# Fitting an antibody to the aromatic loop of a DUF3846 protein

One phenylalanine stands out on this site of a DUF3846 domain-containing protein: it sits in a loop, surrounded by heavy-chain side chains of the antibody Fv studied here. Every structure and outcome below is a model's prediction, untested by experiment.

Target sequence: MATLIKTDGSKLEIQPQNGLDFQLDELQKFVDGYIDIINLHNGDILVINDNGKDFYPVNHRATEIAHTNNAIFLFDYIAGDVVLCEDKEVQ

Starting binder: VH: EVQLVESGAEVKKPGSSVKVSCKASGYTFSKYNIHWVRQAPGQGLEWMGGILPIYDATYYAQKFQGRVTITADESTSTAYMELSSLRSEDTAVYYCARGSSSDYHGMDVWGQGTTVTVSS VL: QSALTQPASVSGSLGQSVTISCTGTSSDVGYENYFSWYQQHPGKAPNLMIYETTRASGVSNRFSGSKSGNTASLTISGLQAEDEADYYCSSGNVKDPPVFGGGTKLTVL

This is the structural model for those sequences.
Amino acid sequence: MATLIKTDGSKLEIQPQNGLDFQLDELQKFVDGYIDIINLHNGDILVINDNGKDFYPVNHRATEIAHTNNAIFLFDYIAGDVVLCEDKEVQ
Amino acid sequence: EVQLVESGAEVKKPGSSVKVSCKASGYTFSKYNIHWVRQAPGQGLEWMGGILPIYDATYYAQKFQGRVTITADESTSTAYMELSSLRSEDTAVYYCARGSSSDYHGMDVWGQGTTVTVSS
Amino acid sequence: QSALTQPASVSGSLGQSVTISCTGTSSDVGYENYFSWYQQHPGKAPNLMIYETTRASGVSNRFSGSKSGNTASLTISGLQAEDEADYYCSSGNVKDPPVFGGGTKLTVL
């Protein structure tokens, strides 16, 4: 089970279309662009827009998750909508 | 041209506070972090704290926790550092410096420095 | 929290090379330390020279940086009189804020 975390702070429960793992085009639609992956080091990942800082507002919830898990630099942030899922749910 | 311009020199008495401003130009202010670094006469550089305005996050060196307050005003593209309960050992040049928020952090643009002298 | 150790001074003759070391005092398990190097002439603000192993914009290729474990090195080749300055390393990671080394005074003989 995965979560779409939107920049307004809302969260939506989502699942892969095939029931196992998200395909690249699914993830690209959720984040509205090309993806990058942030490893949270707890079996979960954040899937982000790799150009999100250029086009979208800060994602406060995703940024907080990343900092709590020491997953991004202390003075860094995440922008745009984000998918939170298990690392096995993406290929 | 990216620039950081700091407020003018200050002479202060022990026990008072000082607030130094750092006005940024030539880039999107909120998307870069601002660090405050001081240097006492004849001494090395000392990181005091920093702010990332777009996330509204502020961090302080443990030595200054409780005495330093760092803020930013996006509407004027200006960062501020206020140091309270001043002592003679706080006599230093205070720099603001910009850091990237995208990658590993170097402080790539520096203000000219603000001399703060604390004397009785 | 890491502290950074630099030699207090180094010297070299015109045209020679020098290397300045910067060593963290703790090896943090699970967090990579990232380094940067600053040059400061008397009465001037510091100037970014190297971040990790990359030269900052406009910095001469006589300056190079390297990293091995918790030690970063700044190498200046073909020493010129203008290279005489104080040099600072700085380091941080995903958990710890930046810290500066004590600085190294480079004398060009």

Binder residues are marked VH or VL and numbered sequentially along each chain; unmarked residues are the target's. The phenylalanine is F75, met by VH N33, VH H35, VH W47, VH L52 and VH Y59. VL covers N70, I72, F73 and L74, while VH also reaches K53, Y77 and the helix bearing H60, T63 and H67. Each round starts from the best design so far.

## The loop from N70 to F75

Round 1. VL G92, in CDR-L3, has no steady hold on the target. What does VL G92L do?

Result: It outperforms the start in silico and is kept. The leucine rests against F73, although VH I54 loses contact with V58. Covering an aromatic ring with a nonpolar side chain probably explains the gain.

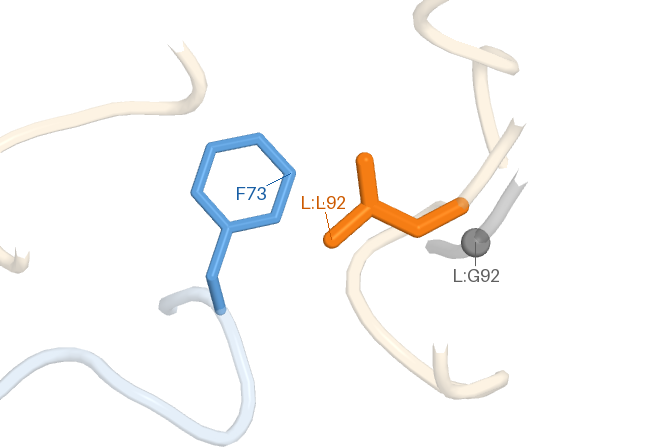
VL G92L beside F73, with the old side chain gray, the new one orange and the target's residues blue. Dashes in these pictures mark polar contacts in a single prediction; some don't hold up in repeat predictions, and the text doesn't count them.

Round 2. VL Y31, in CDR-L1, lies against N70 and hydrogen-bonds to it. What happens with VL Y31F?

Result: Predicted binding is about the same, so tyrosine stays. The ring still meets N70 without the hydrogen bond, and VL L92 leaves F73. The hydroxyl appears to contribute little.

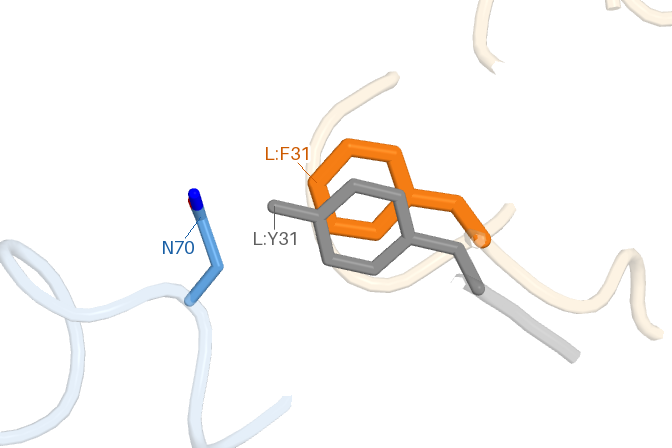
VL Y31F beside N70.

Round 3. VH N33, in CDR-H1, contacts F75, while VL N93, in CDR-L3, grazes F73. How does VH N33S/VL N93G fare?

Result: The modelled interface improves, and both substitutions carry forward. The serine still meets F75, and the glycine brushes F73 and L74. VH S102 gains packing and a backbone hydrogen bond with K53, and VH I54 regains V58. Meanwhile VH L52 loses D76, VH S101 loses Y77 and VL L92 loses F73. Smaller residues may let the loops settle differently, but neither substitution can be credited alone.

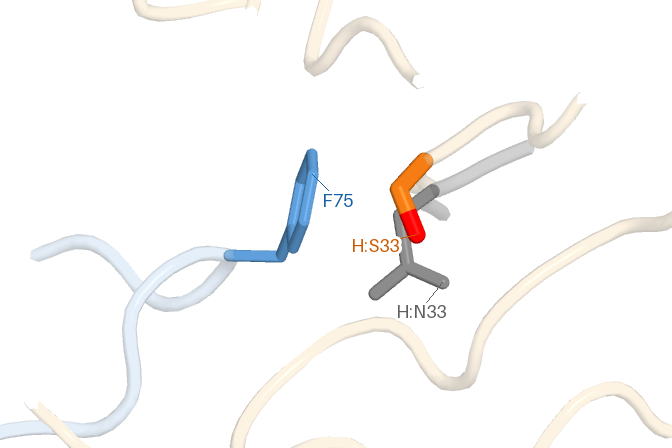
VH N33S beside F75.

Round 4. In CDR-L3, VL V94 touches N70, I72 and F73, and VL D96 just reaches L74. What follows from VL V94S/D96E?

Result: The model sees little difference, and neither is adopted. The serine keeps N70 and hydrogen-bonds to its backbone but gives up I72 and F73; the glutamate remains peripheral. VL L92 regains F73, while VH S102 packs against K53 no longer. These gains and losses may cancel.

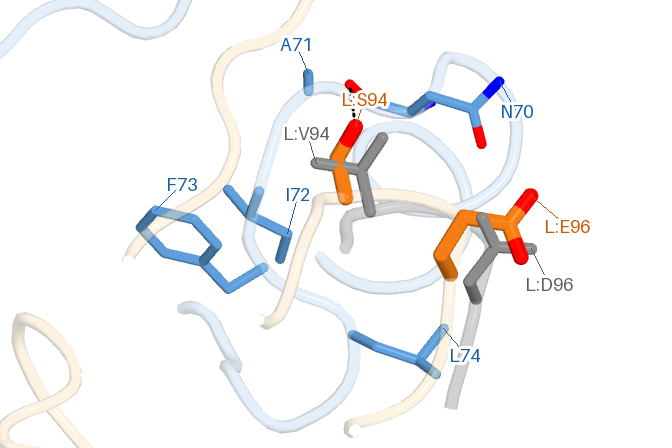
VL V94S/D96E along the stretch from N70 to L74.

## The heavy-chain loops, from K53 to Y77

Round 5. VH I51, in CDR-H2, only skims F75. What is the effect of VH I51W?

Result: It is predicted to weaken binding and is dropped. The tryptophan finds no lasting contact. VH Y55 gains Y77 and a hydrogen bond to the L74 backbone, but VH K31 loses its bond to K53, VH S33 loses F75 and VH L52 loses Y77. The bulky ring probably displaces its neighbours.

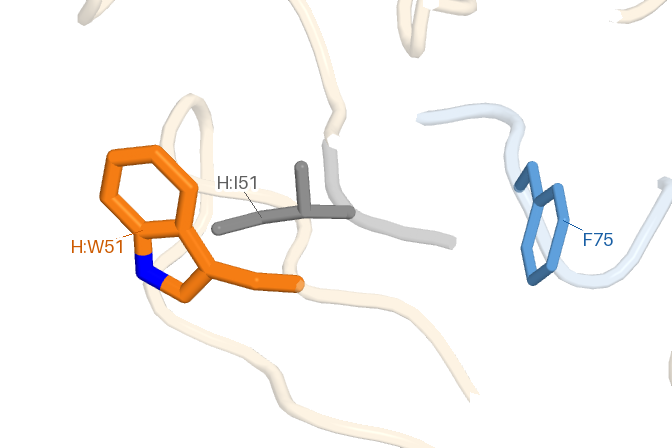
VH I51W with F75.

Round 6. VH K31, in CDR-H1, hydrogen-bonds to the backbone of K53, which VH S102 also holds from CDR-H3. What does VH K31W/S102N do?

Result: The design underperforms by a wide margin in silico and is discarded. The tryptophan merely grazes Y77, and the asparagine K53 and D54. Losing these hydrogen bonds to K53 is a likely cause, though each substitution's share is unknown.

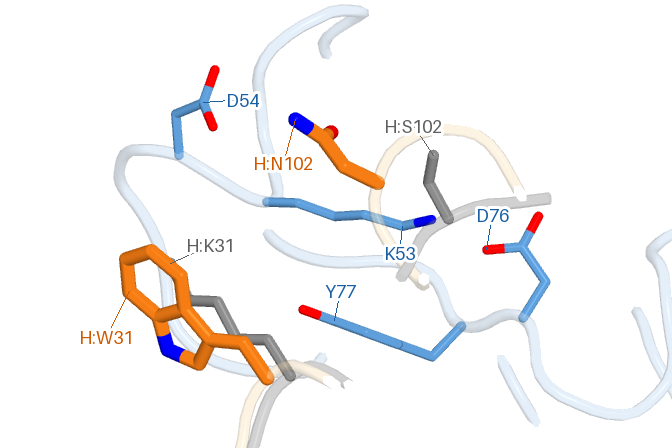
VH K31W/S102N with K53, D54, D76 and Y77.

Round 7. In CDR-H2, VH I54 contacts V58 and Y77, and VH Y55 lies along H60, T63 and H67. How does VH I54L/Y55H compare?

Result: It is less likely to bind, by the model, and is set aside. The leucine keeps the same partners. The histidine retains H60 and T63, hydrogen-bonding to H60, but loses H67, and VL Y31 stops packing against N70. A more polar ring may suit this patch poorly, or leucine's different branching may matter.

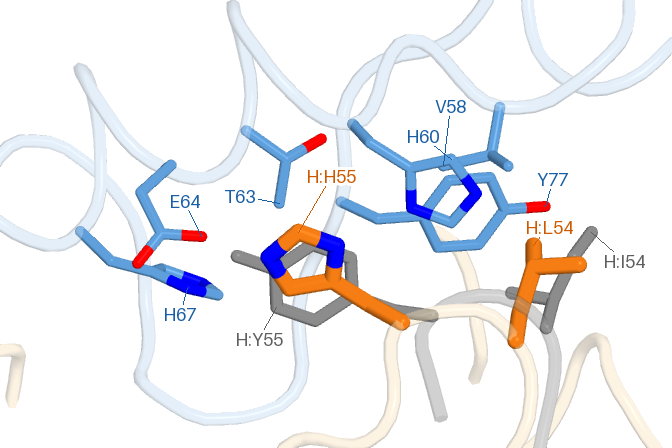
VH I54L/Y55H among V58, H60, T63, H67 and Y77.

Round 8. VH S33 touches F75, and VH S102 bonds to K53 through its backbone. What comes of VH S33N/S102P?

Result: The modelled interface deteriorates sharply, so both serines stay. The asparagine contacts F75 and the proline K53, but the hydrogen bond is gone. Proline lacks an amide hydrogen and restricts the backbone, which may disturb CDR-H3; undoing part of round 3 may also cost something.

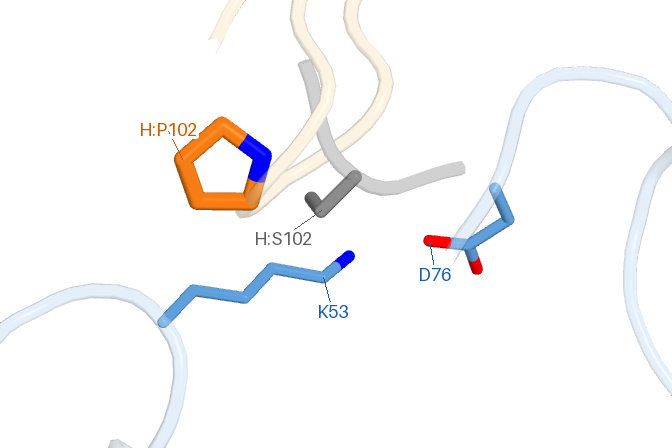
VH S102P with K53 and D76.

## The light-chain rim and the F75 pocket

Round 9. VL Y31 still touches and hydrogen-bonds to N70. What does VL Y31F do with round 3's substitutions present?

Result: Again the prediction hardly moves, and tyrosine is retained. This time the phenylalanine has no stable contact, VH S102 lets go of K53, and VH S101 picks up Y77. The contacts do not explain why these losses are tolerated.

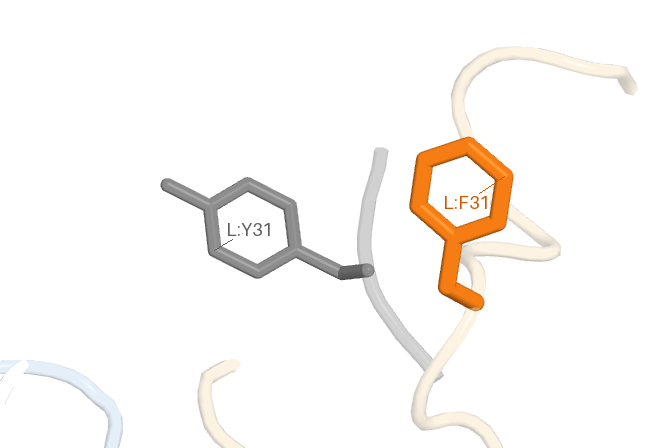
VL Y31F, with the old binder laid onto the new pose and no target residue near enough to draw.

Round 10. In the best design so far, VH S33 and VL L92 both contact F75. How does VH S33W/VL L92V fare?

Result: It is predicted to weaken binding greatly and is rejected. Both new residues touch F75, and the tryptophan hydrogen-bonds to its backbone, yet VH W47, VH L52 and VH Y59 all lose F75. The large indole plausibly crowds F75 out of its pocket, although the valine's effect is not separated.

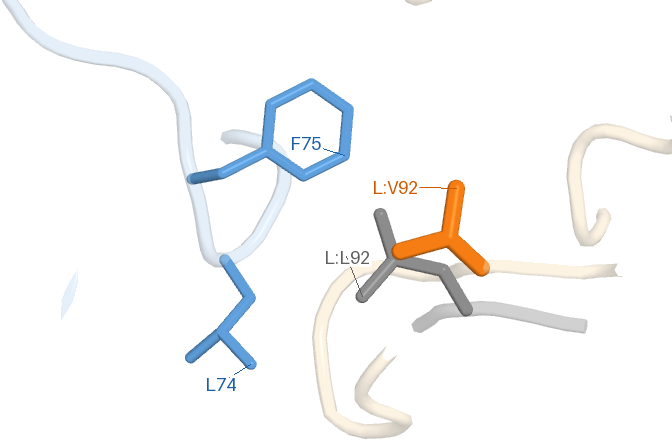
VL L92V with L74 and F75.

Round 11. VL V94 sits against N70, I72 and F73. What about VL V94Q?

Result: The two designs are roughly level in silico, and valine stays. Glutamine reaches the same residues, suggesting that this position accepts polar as well as nonpolar side chains.

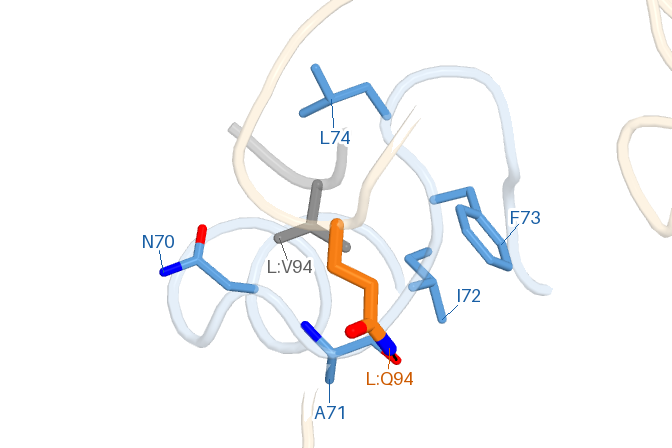
VL V94Q along the stretch from N70 to L74.

## The helix face and the loop beside it

Round 12. VH Y55 spans H60, T63 and H67. What happens with VH Y55L?

Result: The substitution is predicted to strengthen binding and joins the best design so far. Leucine keeps T63 and trades the histidines for Y77. VL L92 regains F73, while VH S102 loses its hydrogen bond to K53. A compact nonpolar side chain may fit between T63 and Y77 better than tyrosine or histidine does.

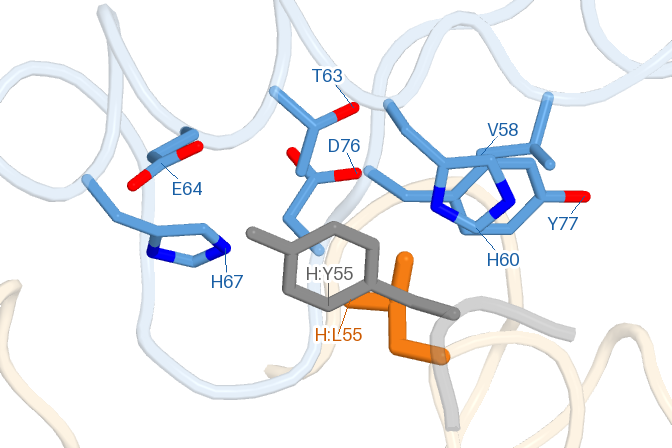
VH Y55L among V58, H60, T63, H67 and Y77.

Round 13. VH Y104, in CDR-H3, now lacks a steady contact, and VL K95, in CDR-L3, brushes N70 and L74. What does VH Y104S/VL K95Y do?

Result: Modelled binding is essentially unchanged, and neither is kept. The serine meets F73 and the tyrosine N70, but these added contacts apparently bring little net benefit.

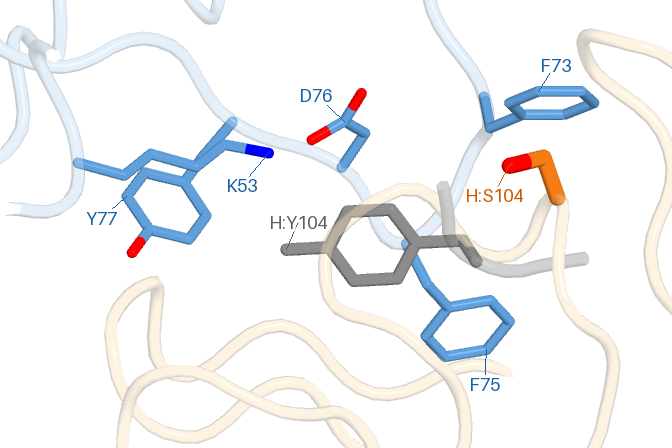
VH Y104S with K53, F73, F75, D76 and Y77.

## The pocket lining and CDR-H3

Round 14. VH G50, in CDR-H2, lies just within reach of F75, as VL G93 does of F73 and L74. How does VH G50M/VL G93M compare?

Result: It underperforms in silico, so the glycines remain. VH M50 and VL L92 gain F75, and VL M93 only grazes F73. However, VH W47 and VH Y59 lose F75, and VL P97 loses L74. The added bulk seems to take space that the target loop needs.

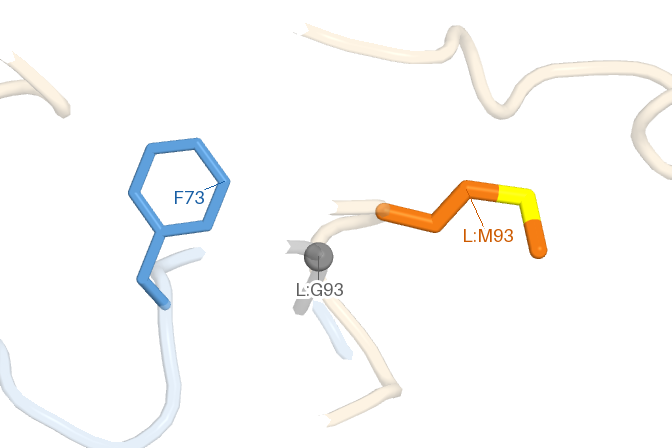
VL G93M beside F73.

Round 15. Neither VH G99 nor VH H105, both in CDR-H3, consistently touches the target. What follows from VH G99S/H105K?

Result: The design is about as likely to bind, by the model, and is not taken forward. Neither new residue engages the target, which probably accounts for the indifference.

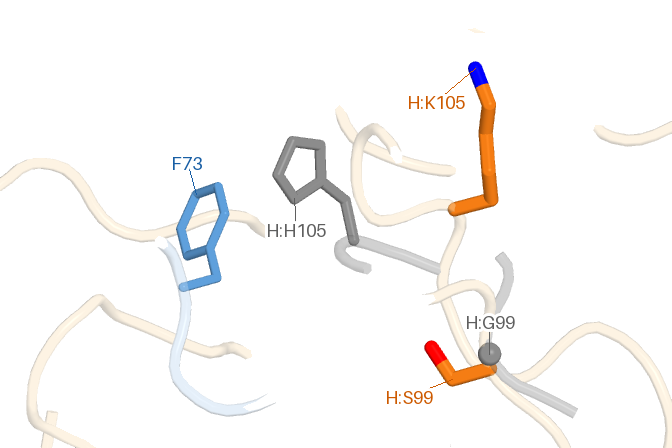
VH G99S/H105K with F73.

Round 16. VH G50 still skims F75, and VL G93 skims F73 and L74. What does VH G50K/VL G93V do?

Result: The design is far less likely to bind, by the model, and is discarded. No reliable complex is predicted, so its contacts cannot be read. A charge buried beside F75, or a branched residue in a tight turn, could be responsible.

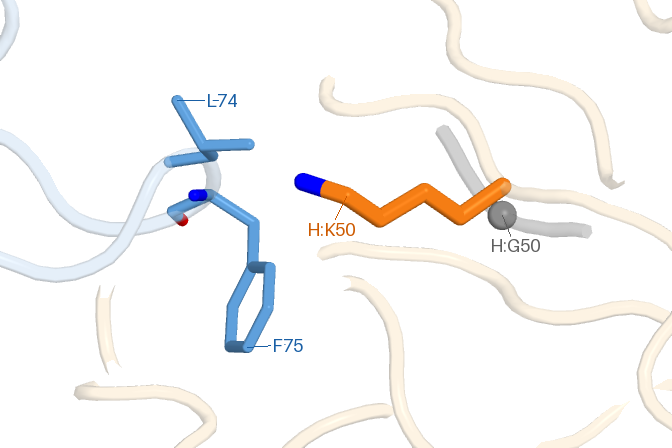
VH G50K with L74 and F75.

Round 17. VH D103, in CDR-H3, makes no sustained contact. What is the effect of reversing its charge with VH D103R?

Result: Predicted binding holds about level, and aspartate stays. The arginine only brushes F73, so charge here probably matters little.

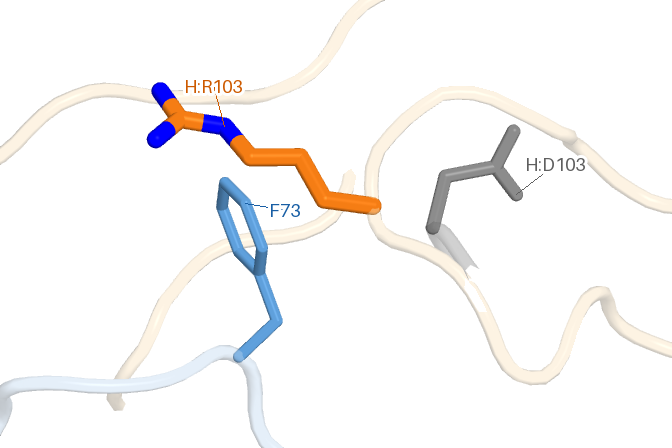
VH D103R with F73.

## The whole interface

The best design overall comes from round 12 and carries VH N33S/Y55L and VL G92L/N93G. It far outperforms the start in silico, and its interface is predicted with confidence.

Final binder: VH: EVQLVESGAEVKKPGSSVKVSCKASGYTFSKYSIHWVRQAPGQGLEWMGGILPILDATYYAQKFQGRVTITADESTSTAYMELSSLRSEDTAVYYCARGSSSDYHGMDVWGQGTTVTVSS VL: QSALTQPASVSGSLGQSVTISCTGTSSDVGYENYFSWYQQHPGKAPNLMIYETTRASGVSNRFSGSKSGNTASLTISGLQAEDEADYYCSSLGVKDPPVFGGGTKLTVL

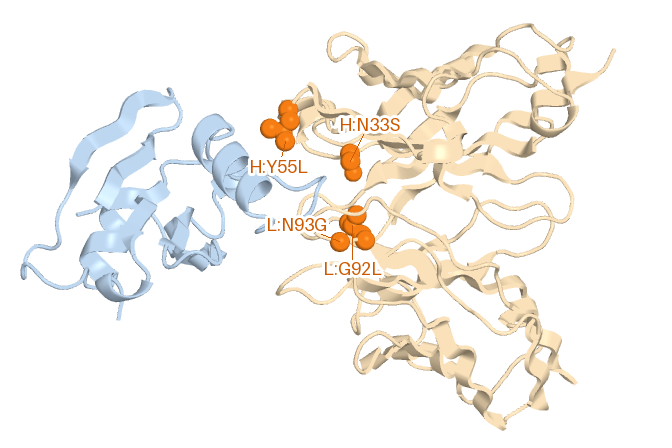
The final complex, with the target pale blue, the binder pale orange and side chains that differ from the start as orange spheres.

The predictions favor a roomy, largely aromatic and nonpolar pocket for F75, formed by VH H35, VH W47, VH L52 and VH Y59 with a small VH S33. They also favor glycine at VH 50 and VL 93, although the evidence for these small residues comes from paired substitutions.

On either side, the model prefers aliphatic packing: VL L92 against F73, and VH L55 against T63 and Y77, next to VH I54 on V58 and Y77. VL Y34 and VL P97 help cover F73 and L74. K53 provides the polar anchor, hydrogen-bonded by VH K31 and the backbone of VH S101. VL 31 accepts either aromatic residue tried, VL 94 accepts polar ones, and CDR-H3 positions with little target contact tolerate change without predicted gain.

The predictions argue against bulk or charge in the F75 pocket, tryptophan at VH 51, and changes that disturb the loops around K53. A new contact with F75 is unlikely to help if it displaces the side chains already holding it.